Researcher: The target is a gene transfer agent family protein from Bacillota.

Target sequence: MDVRVEIAGRALILRYTVNSMCVVEEMAGGSLLDALNSDFTAARLLFWGALMDKQAGITLREAGELIDEHLRGGGSLSGIVDLCAEALGRAGFLSEHA

Starting binder: MRKTVEELVAQIKRYIARMEERAAGITDPAQRAEYIQTEYKLLKIAIGLLRLRAEDQAQVDRLEAELDDLFERLMAS

Predicted starting complex, target first:
Amino acid sequence: MDVRVEIAGRALILRYTVNSMCVVEEMAGGSLLDALNSDFTAARLLFWGALMDKQAGITLREAGELIDEHLRGGGSLSGIVDLCAEALGRAGFLSEHA
Amino acid sequence: MRKTVEELVAQIKRYIARMEERAAGITDPAQRAEYIQTEYKLLKIAIGLLRLRAEDQAQVDRLEAELDDLFERLMAS
Repeated sequence: MDVRVEIAGRALILRYTVNSMCVVEEMAGGSLLDALNSDFTAARLLFWGALMDKQAGITLREAGELIDEHLRGGGSLSGIVDLCAEALGRAGFLSEHA
Repeated sequence: MRKTVEELVAQIKRYIARMEERAAGITDPAQRAEYIQTEYKLLKIAIGLLRLRAEDQAQVDRLEAELDDLFERLMAS
């Protein structure tokens, strides 16, 4: 269900719910695709959605600051997206078609 | 007003085309690879979410194949 990650010494729990996905889609303008005009905007929005269930009250700005710290520590933006994809998969939002 | 599945497919196709065009404009190989990987992973998520709504799974499979083929071409260059 959860993806656990440490950024700048802070233990974070990434988890998507239907409610957090609804919030993400609303903030994007109805669909995640509307946020894809900017990779940073889309990645931050997804990451914020992954954080909000277990990190109560976390803001978009704070999610962006965590991405900043991840990058300073030698991580990549695509790595943030990977963590989000893993959390979405564990929540059942990215089922593989067989 | 929520976009239809057909509108989402068209939008993803536009982003796939944009990914190719923008990647061609990045001269630094490390920056280009990071852009390609970021775009690819974001679009894979978008397609995965579309798959939950779409009735025509073959349409979504073809869209995903388009993205995968582009990614392979760009990473091989």

Modeller: All structures and binding effects here are computed predictions rather than laboratory measurements.

Researcher: Is the binder swap L42Q expected to increase affinity for the target?

Modeller: No; a large decrease is expected. Leu42, on the binder's second helix, packs against the target's Leu36, Asp39, Ala42 and Val81. With glutamine there is no reliably placed complex, probably because a polar amide suits this largely greasy pocket poorly. The starting design remains the parent.

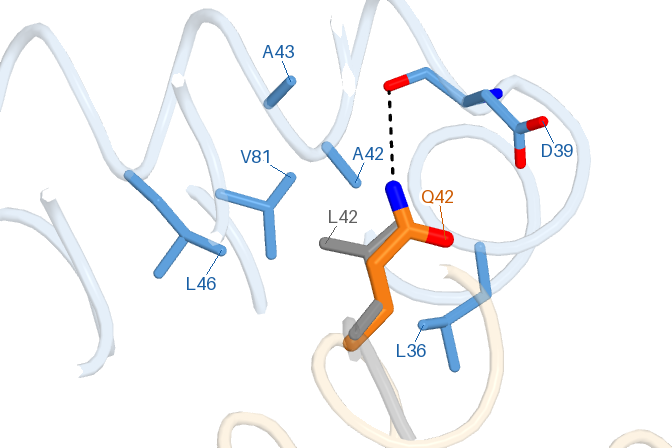
L42Q near the target's Leu36, Asp39, Ala42 and Val81, with the old side chain gray, the new one orange and target residues blue. Only one of the repeated predictions is pictured each time, with dashes for its possible hydrogen bonds; the description keeps to bonds found in a majority of the models.

Researcher: Good or bad for binding: L42I+D61E?

Modeller: Bad, by prediction. Isoleucine keeps most of leucine's contacts but misses the target's Ala42, and the binder's first helix loses hydrogen bonds to target Leu33 and Asn37. Position 61, on the third helix, only grazes the target's end either way. Isoleucine's branching may fit less well, though the swaps aren't separated.

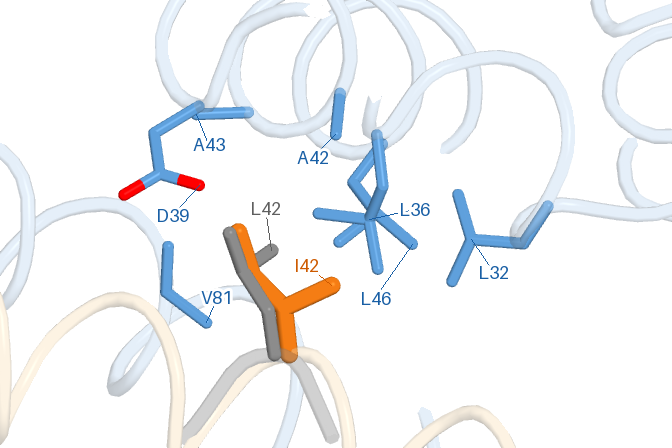
L42I beside the target's Leu36, Asp39, Ala42 and Val81.

Researcher: Does the Q11N variant enhance predicted binding?

Modeller: No, it is about unaltered. Gln11, on the binder's first helix, packs on target Leu33 and hydrogen-bonds to its backbone. The shorter asparagine hardly reaches it, while binder Arg51 gains a bond to target His97. Gln11's bond appears dispensable, but the parent stays.

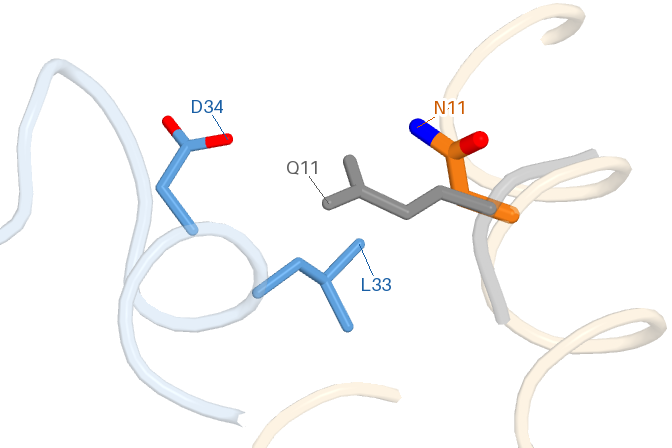
Q11N beside the target's Leu33 and Asp34.

Researcher: Is L42Y expected to increase affinity?

Modeller: No; a large decrease is expected. Leucine's packing around target Leu36 and Val81 gives way to an uncertain binding position. Tyrosine's ring and hydroxyl are probably too much for that pocket.

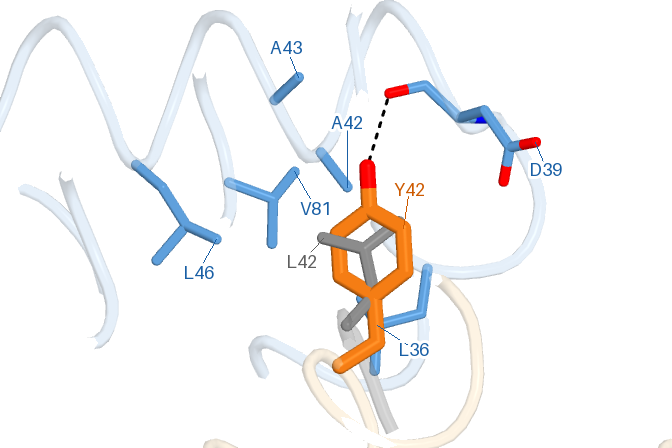
L42Y among the target's Leu36, Asp39, Ala42 and Val81.

Researcher: Good or bad for binding: L43M?

Modeller: Neither, in the model. Both side chains merely brush target Leu36 from the second helix, so one hydrophobic residue seems to serve as well as the other. Hydrogen bonds to target Leu33, Asn37 and Ser78 drop out without evident cost. The swap isn't kept.

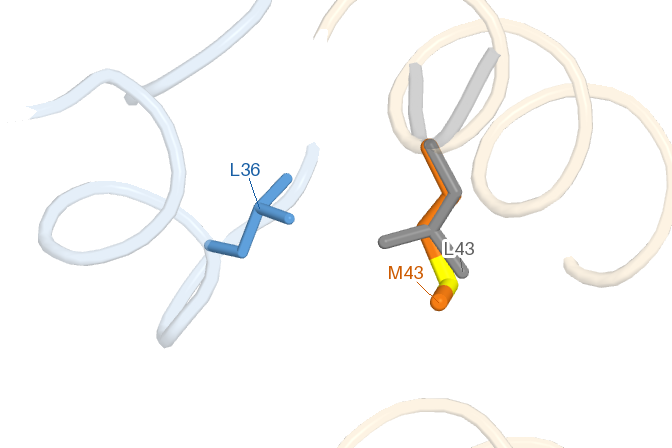
L43M near the target's Leu36.

Researcher: Does the L42F variant enhance binding?

Modeller: No, predicted binding falls sharply. Phenylalanine retains leucine's partners and adds target Ala43, but binder Gln11 and Tyr15 lose bonds to target Leu33 and Asn37. Touching more residues needn't mean fitting better: this pocket seems to select for shape as well as greasiness.

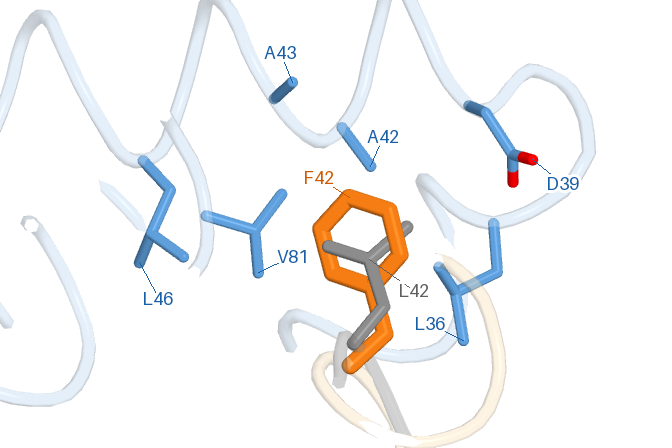
L42F among the target's Leu36, Asp39, Ala42, Ala43 and Val81.

Researcher: Is R22H+L43Q expected to raise affinity?

Modeller: No; a large drop is expected, with no dependable docking. In the parent, binder Arg22 on the first helix just grazes target Asn37, and Leu43 grazes target Leu36, so the contacts don't explain it. Position 43 tolerates methionine and may need a hydrophobic side chain, but either swap could be responsible.

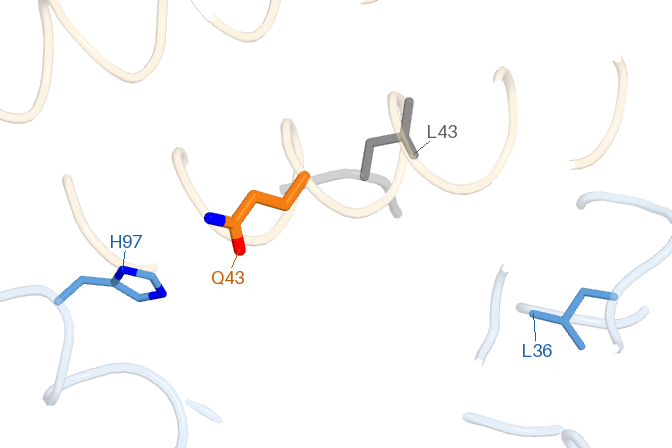
L43Q with the target's Leu36 and His97.

Researcher: Good or bad for binding: R51I?

Modeller: Neither, as computed. Arg51, late in the second helix, scarcely meets target Ser95, whereas isoleucine packs on Ser95 and His97. Those lie in a polar loop at the target's end, where hydrophobic packing probably earns little. The parent is unchanged.

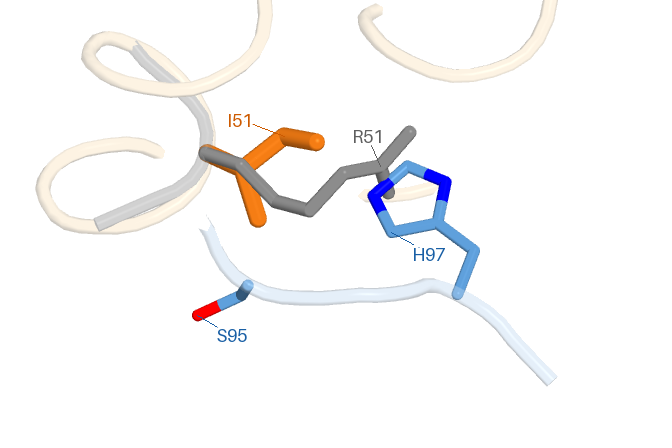
R51I beside the target's Ser95 and His97.

Researcher: Does the E34L variant enhance binding?

Modeller: No, it reduces predicted binding. Glu34, early in the binder's second helix, hydrogen-bonds to the backbone of target Leu77 and Ser78 and to the serine's side chain. Its carboxylate probably caps the start of that target helix. Leucine cannot do so and only skims target Ser76; a new bond from binder Lys41 to Ser78 doesn't appear to compensate.

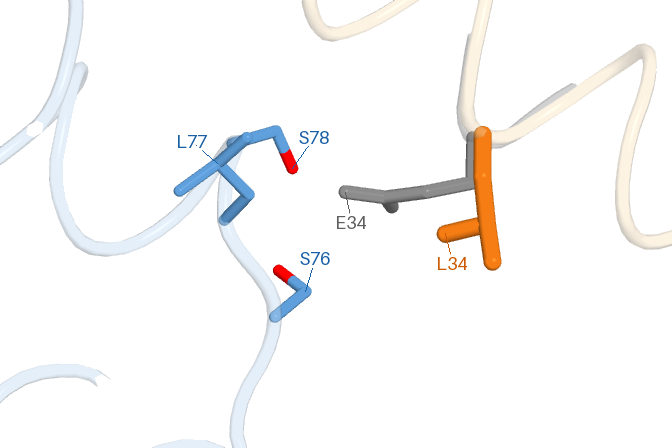
E34L near the target's Ser76, Leu77 and Ser78.

Researcher: Is T38A+L42K expected to increase affinity?

Modeller: No; a large decrease is expected, and the binder finds no convincing position. Alanine shortens binder Thr38, which packs on target Asp39 and Leu77, while lysine brings a charge into Leu42's pocket. Burying that charge is a plausible cause, but Thr38's share is unknown.

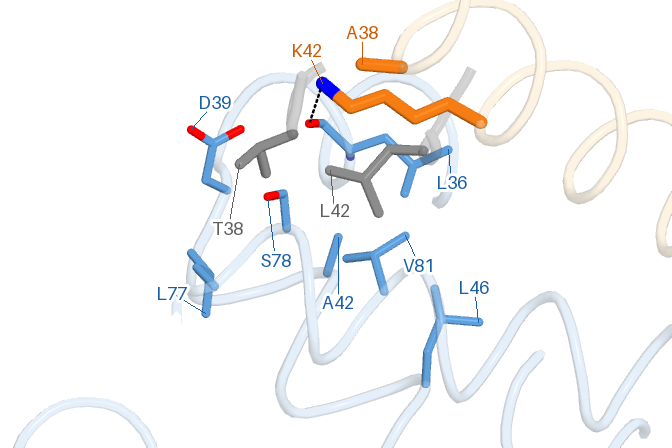
T38A+L42K with the target's Leu36, Asp39, Ala42, Leu77 and Val81.

Researcher: Good or bad for binding: R18K+I45Q?

Modeller: Very bad, the prediction says, and the complex is no longer well defined. In the parent, Arg18 on the first helix bonds to the backbone of target Leu36, and Ile45 on the second packs on target Ala85 and Leu88. Lysine may not reproduce that bond, and glutamine is polar for such a nonpolar patch. Either or both could matter.

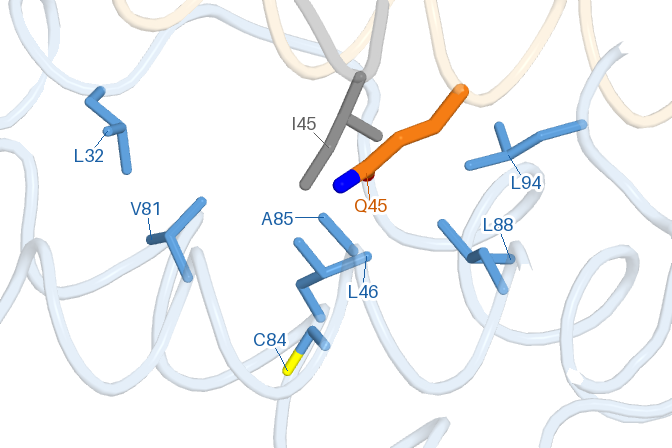
I45Q near the target's Val81, Ala85, Leu88 and Leu94.

Researcher: Does the E34F variant enhance binding?

Modeller: No, modelled binding is much weaker. Phenylalanine packs on target Leu77 but gives up glutamate's hydrogen bonds there and at Ser78. Together with E34L, this suggests the site needs a hydrogen-bond acceptor more than a hydrophobic surface.

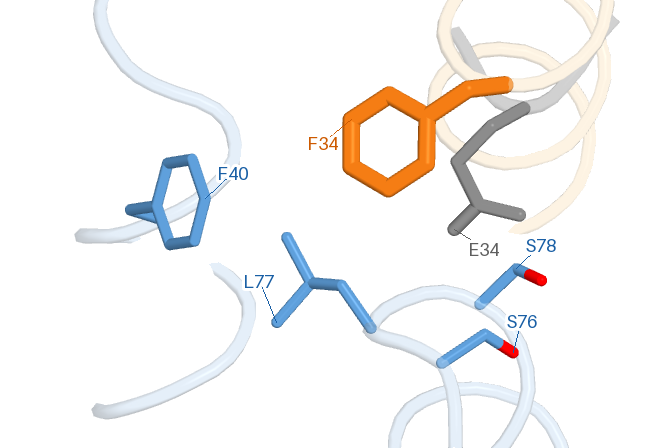
E34F beside the target's Ser76, Leu77 and Ser78.

Researcher: Is L8Q expected to increase affinity?

Modeller: Yes, an increase is expected, and this variant becomes the parent. Position 8, on the first helix, packs on target Leu33 both before and after, so the contacts don't account for the gain. Perhaps the spot is partly exposed, letting glutamine lean on Leu33 with its amide in water.

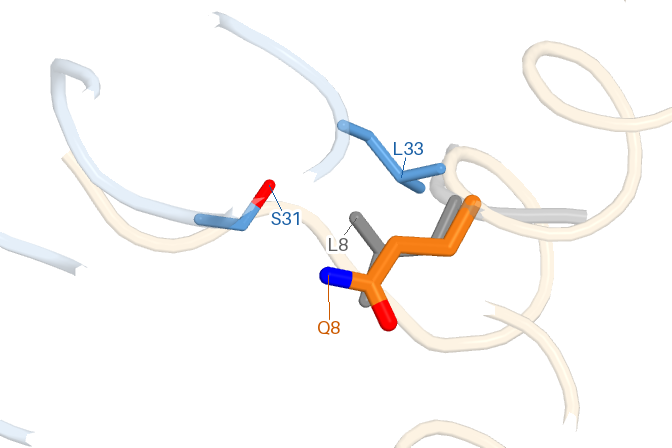
L8Q near the target's Ser31 and Leu33.

Researcher: Good or bad for binding: E39S?

Modeller: Neither, by prediction. Binder Glu39, on the second helix, packs on target Asp39 despite their like charges. Serine removes the repulsion but also most of the contact, which may cancel out. Binder Thr38 gains a bond to the backbone of target Ser78, and binder Leu49 reaches target Phe93, without net benefit. The parent keeps Glu39.

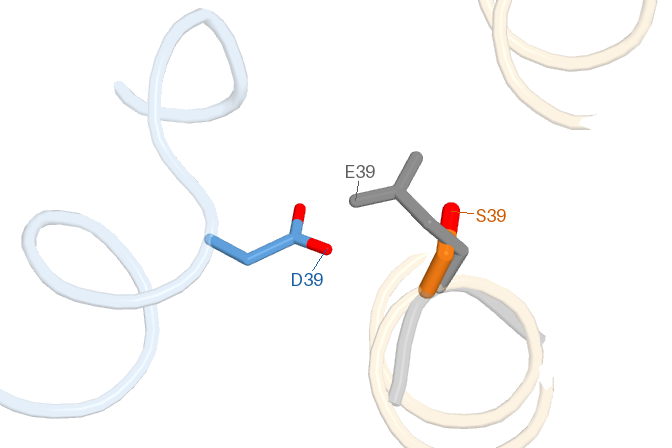
E39S beside the target's Asp39.

Researcher: Does the Q11Y variant enhance binding?

Modeller: No, it greatly reduces predicted binding. Tyrosine still packs on target Leu33, but trades the bond to its backbone for one to target Asn37. Binder Tyr15 loses Leu33 and bonds to the backbone of target Leu36, which binder Arg18 releases. Since the smaller asparagine is tolerated, the likely problem is bulk displacing these neighbours.

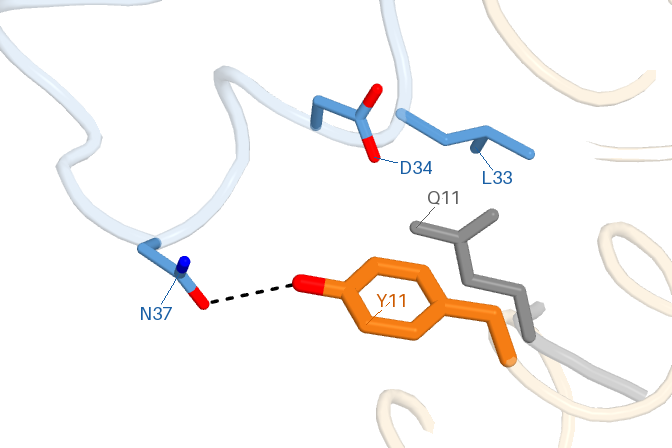
Q11Y with the target's Leu33, Asp34 and Asn37.

Researcher: Is Q37R+R53E expected to increase affinity?

Modeller: Yes, an increase is expected, and both swaps pass into the parent. Both lie on the second helix: position 37 barely meets target Ser78 before or after, and position 53 has no lasting target contact. Elsewhere, binder Lys3 gains packing on target Ser31, Gln11 a bond to target Asp34, and Arg18 a bond to the backbone of target Asn37, while binder Ala46 leaves target Leu33. The effect looks indirect, perhaps electrostatic, and neither swap can be credited alone.

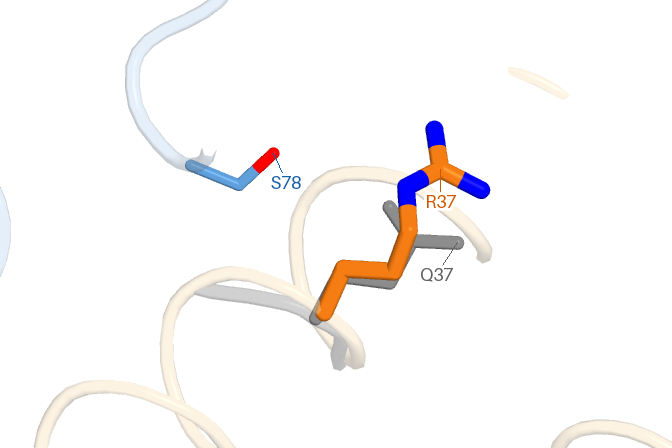
Q37R near the target's Ser78.

Researcher: Good or bad for binding: K41A+I45P?

Modeller: Very bad, as modelled, so neither is kept. Binder Lys41 packs on target Ser78, Val81 and Asp82 and forms a salt bridge with Asp82; alanine retains only Val81. Proline at 45 keeps target Ala85 but exchanges Leu88 for Leu94, and probably distorts the binder's helix. The two costs can't be separated.

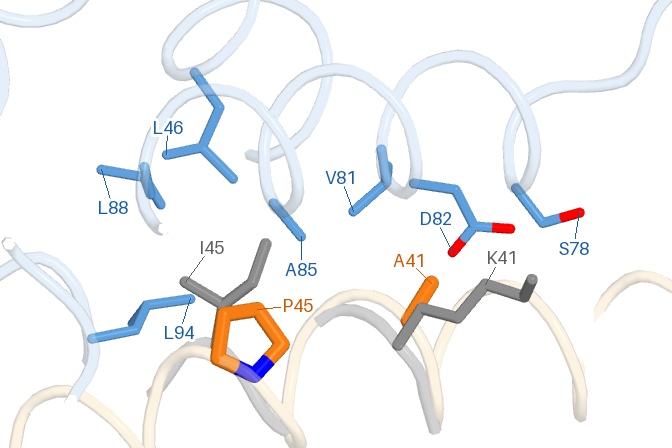
K41A+I45P with the target's Val81, Asp82, Ala85, Leu88 and Leu94.

Researcher: Which design is best overall?

Modeller: The one carrying L8Q+Q37R+R53E. It is predicted to bind far better than the starting design, with a confidently modelled interface.

Final binder: MRKTVEEQVAQIKRYIARMEERAAGITDPAQRAEYIRTEYKLLKIAIGLLRLEAEDQAQVDRLEAELDDLFERLMAS

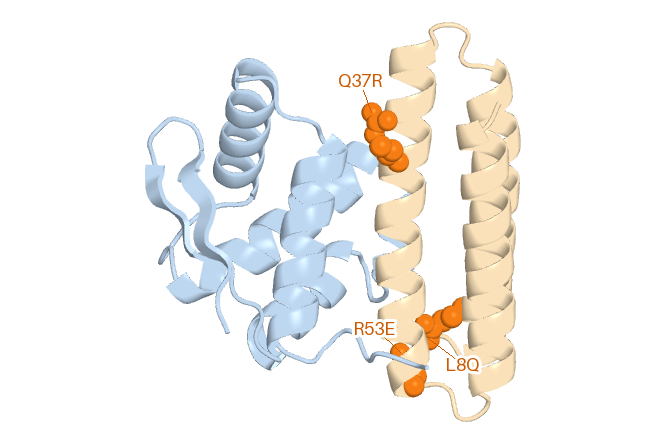
The whole final complex, with the target pale blue, the binder pale orange and the side chains that differ from the start as orange spheres.

Researcher: What does this target want from a binder?

Modeller: The predictions favor leucine at binder position 42, against target Leu36, Ala42 and Val81, and a hydrogen-bond acceptor such as glutamate at 34, facing target Leu77 and Ser78. Hydrophobic Ile45 on target Ala85 and Leu88, Lys41 paired with target Asp82, and Thr38 on target Leu77 also look worth keeping, though they are changed only in paired swaps.

On the first helix, they favor glutamine at 8 and a modest amide at 11 beside target Leu33, leaving Tyr15 and Arg18 room to bond around target Leu36 and Asn37. Arg37 and Glu53 are favored as a pair, while the single swaps at 39, 43 and 51 make little difference.

They disfavor polar or aromatic residues at 42, hydrophobic ones at 34, a bulky ring at 11 and, probably, glutamine or proline at 45.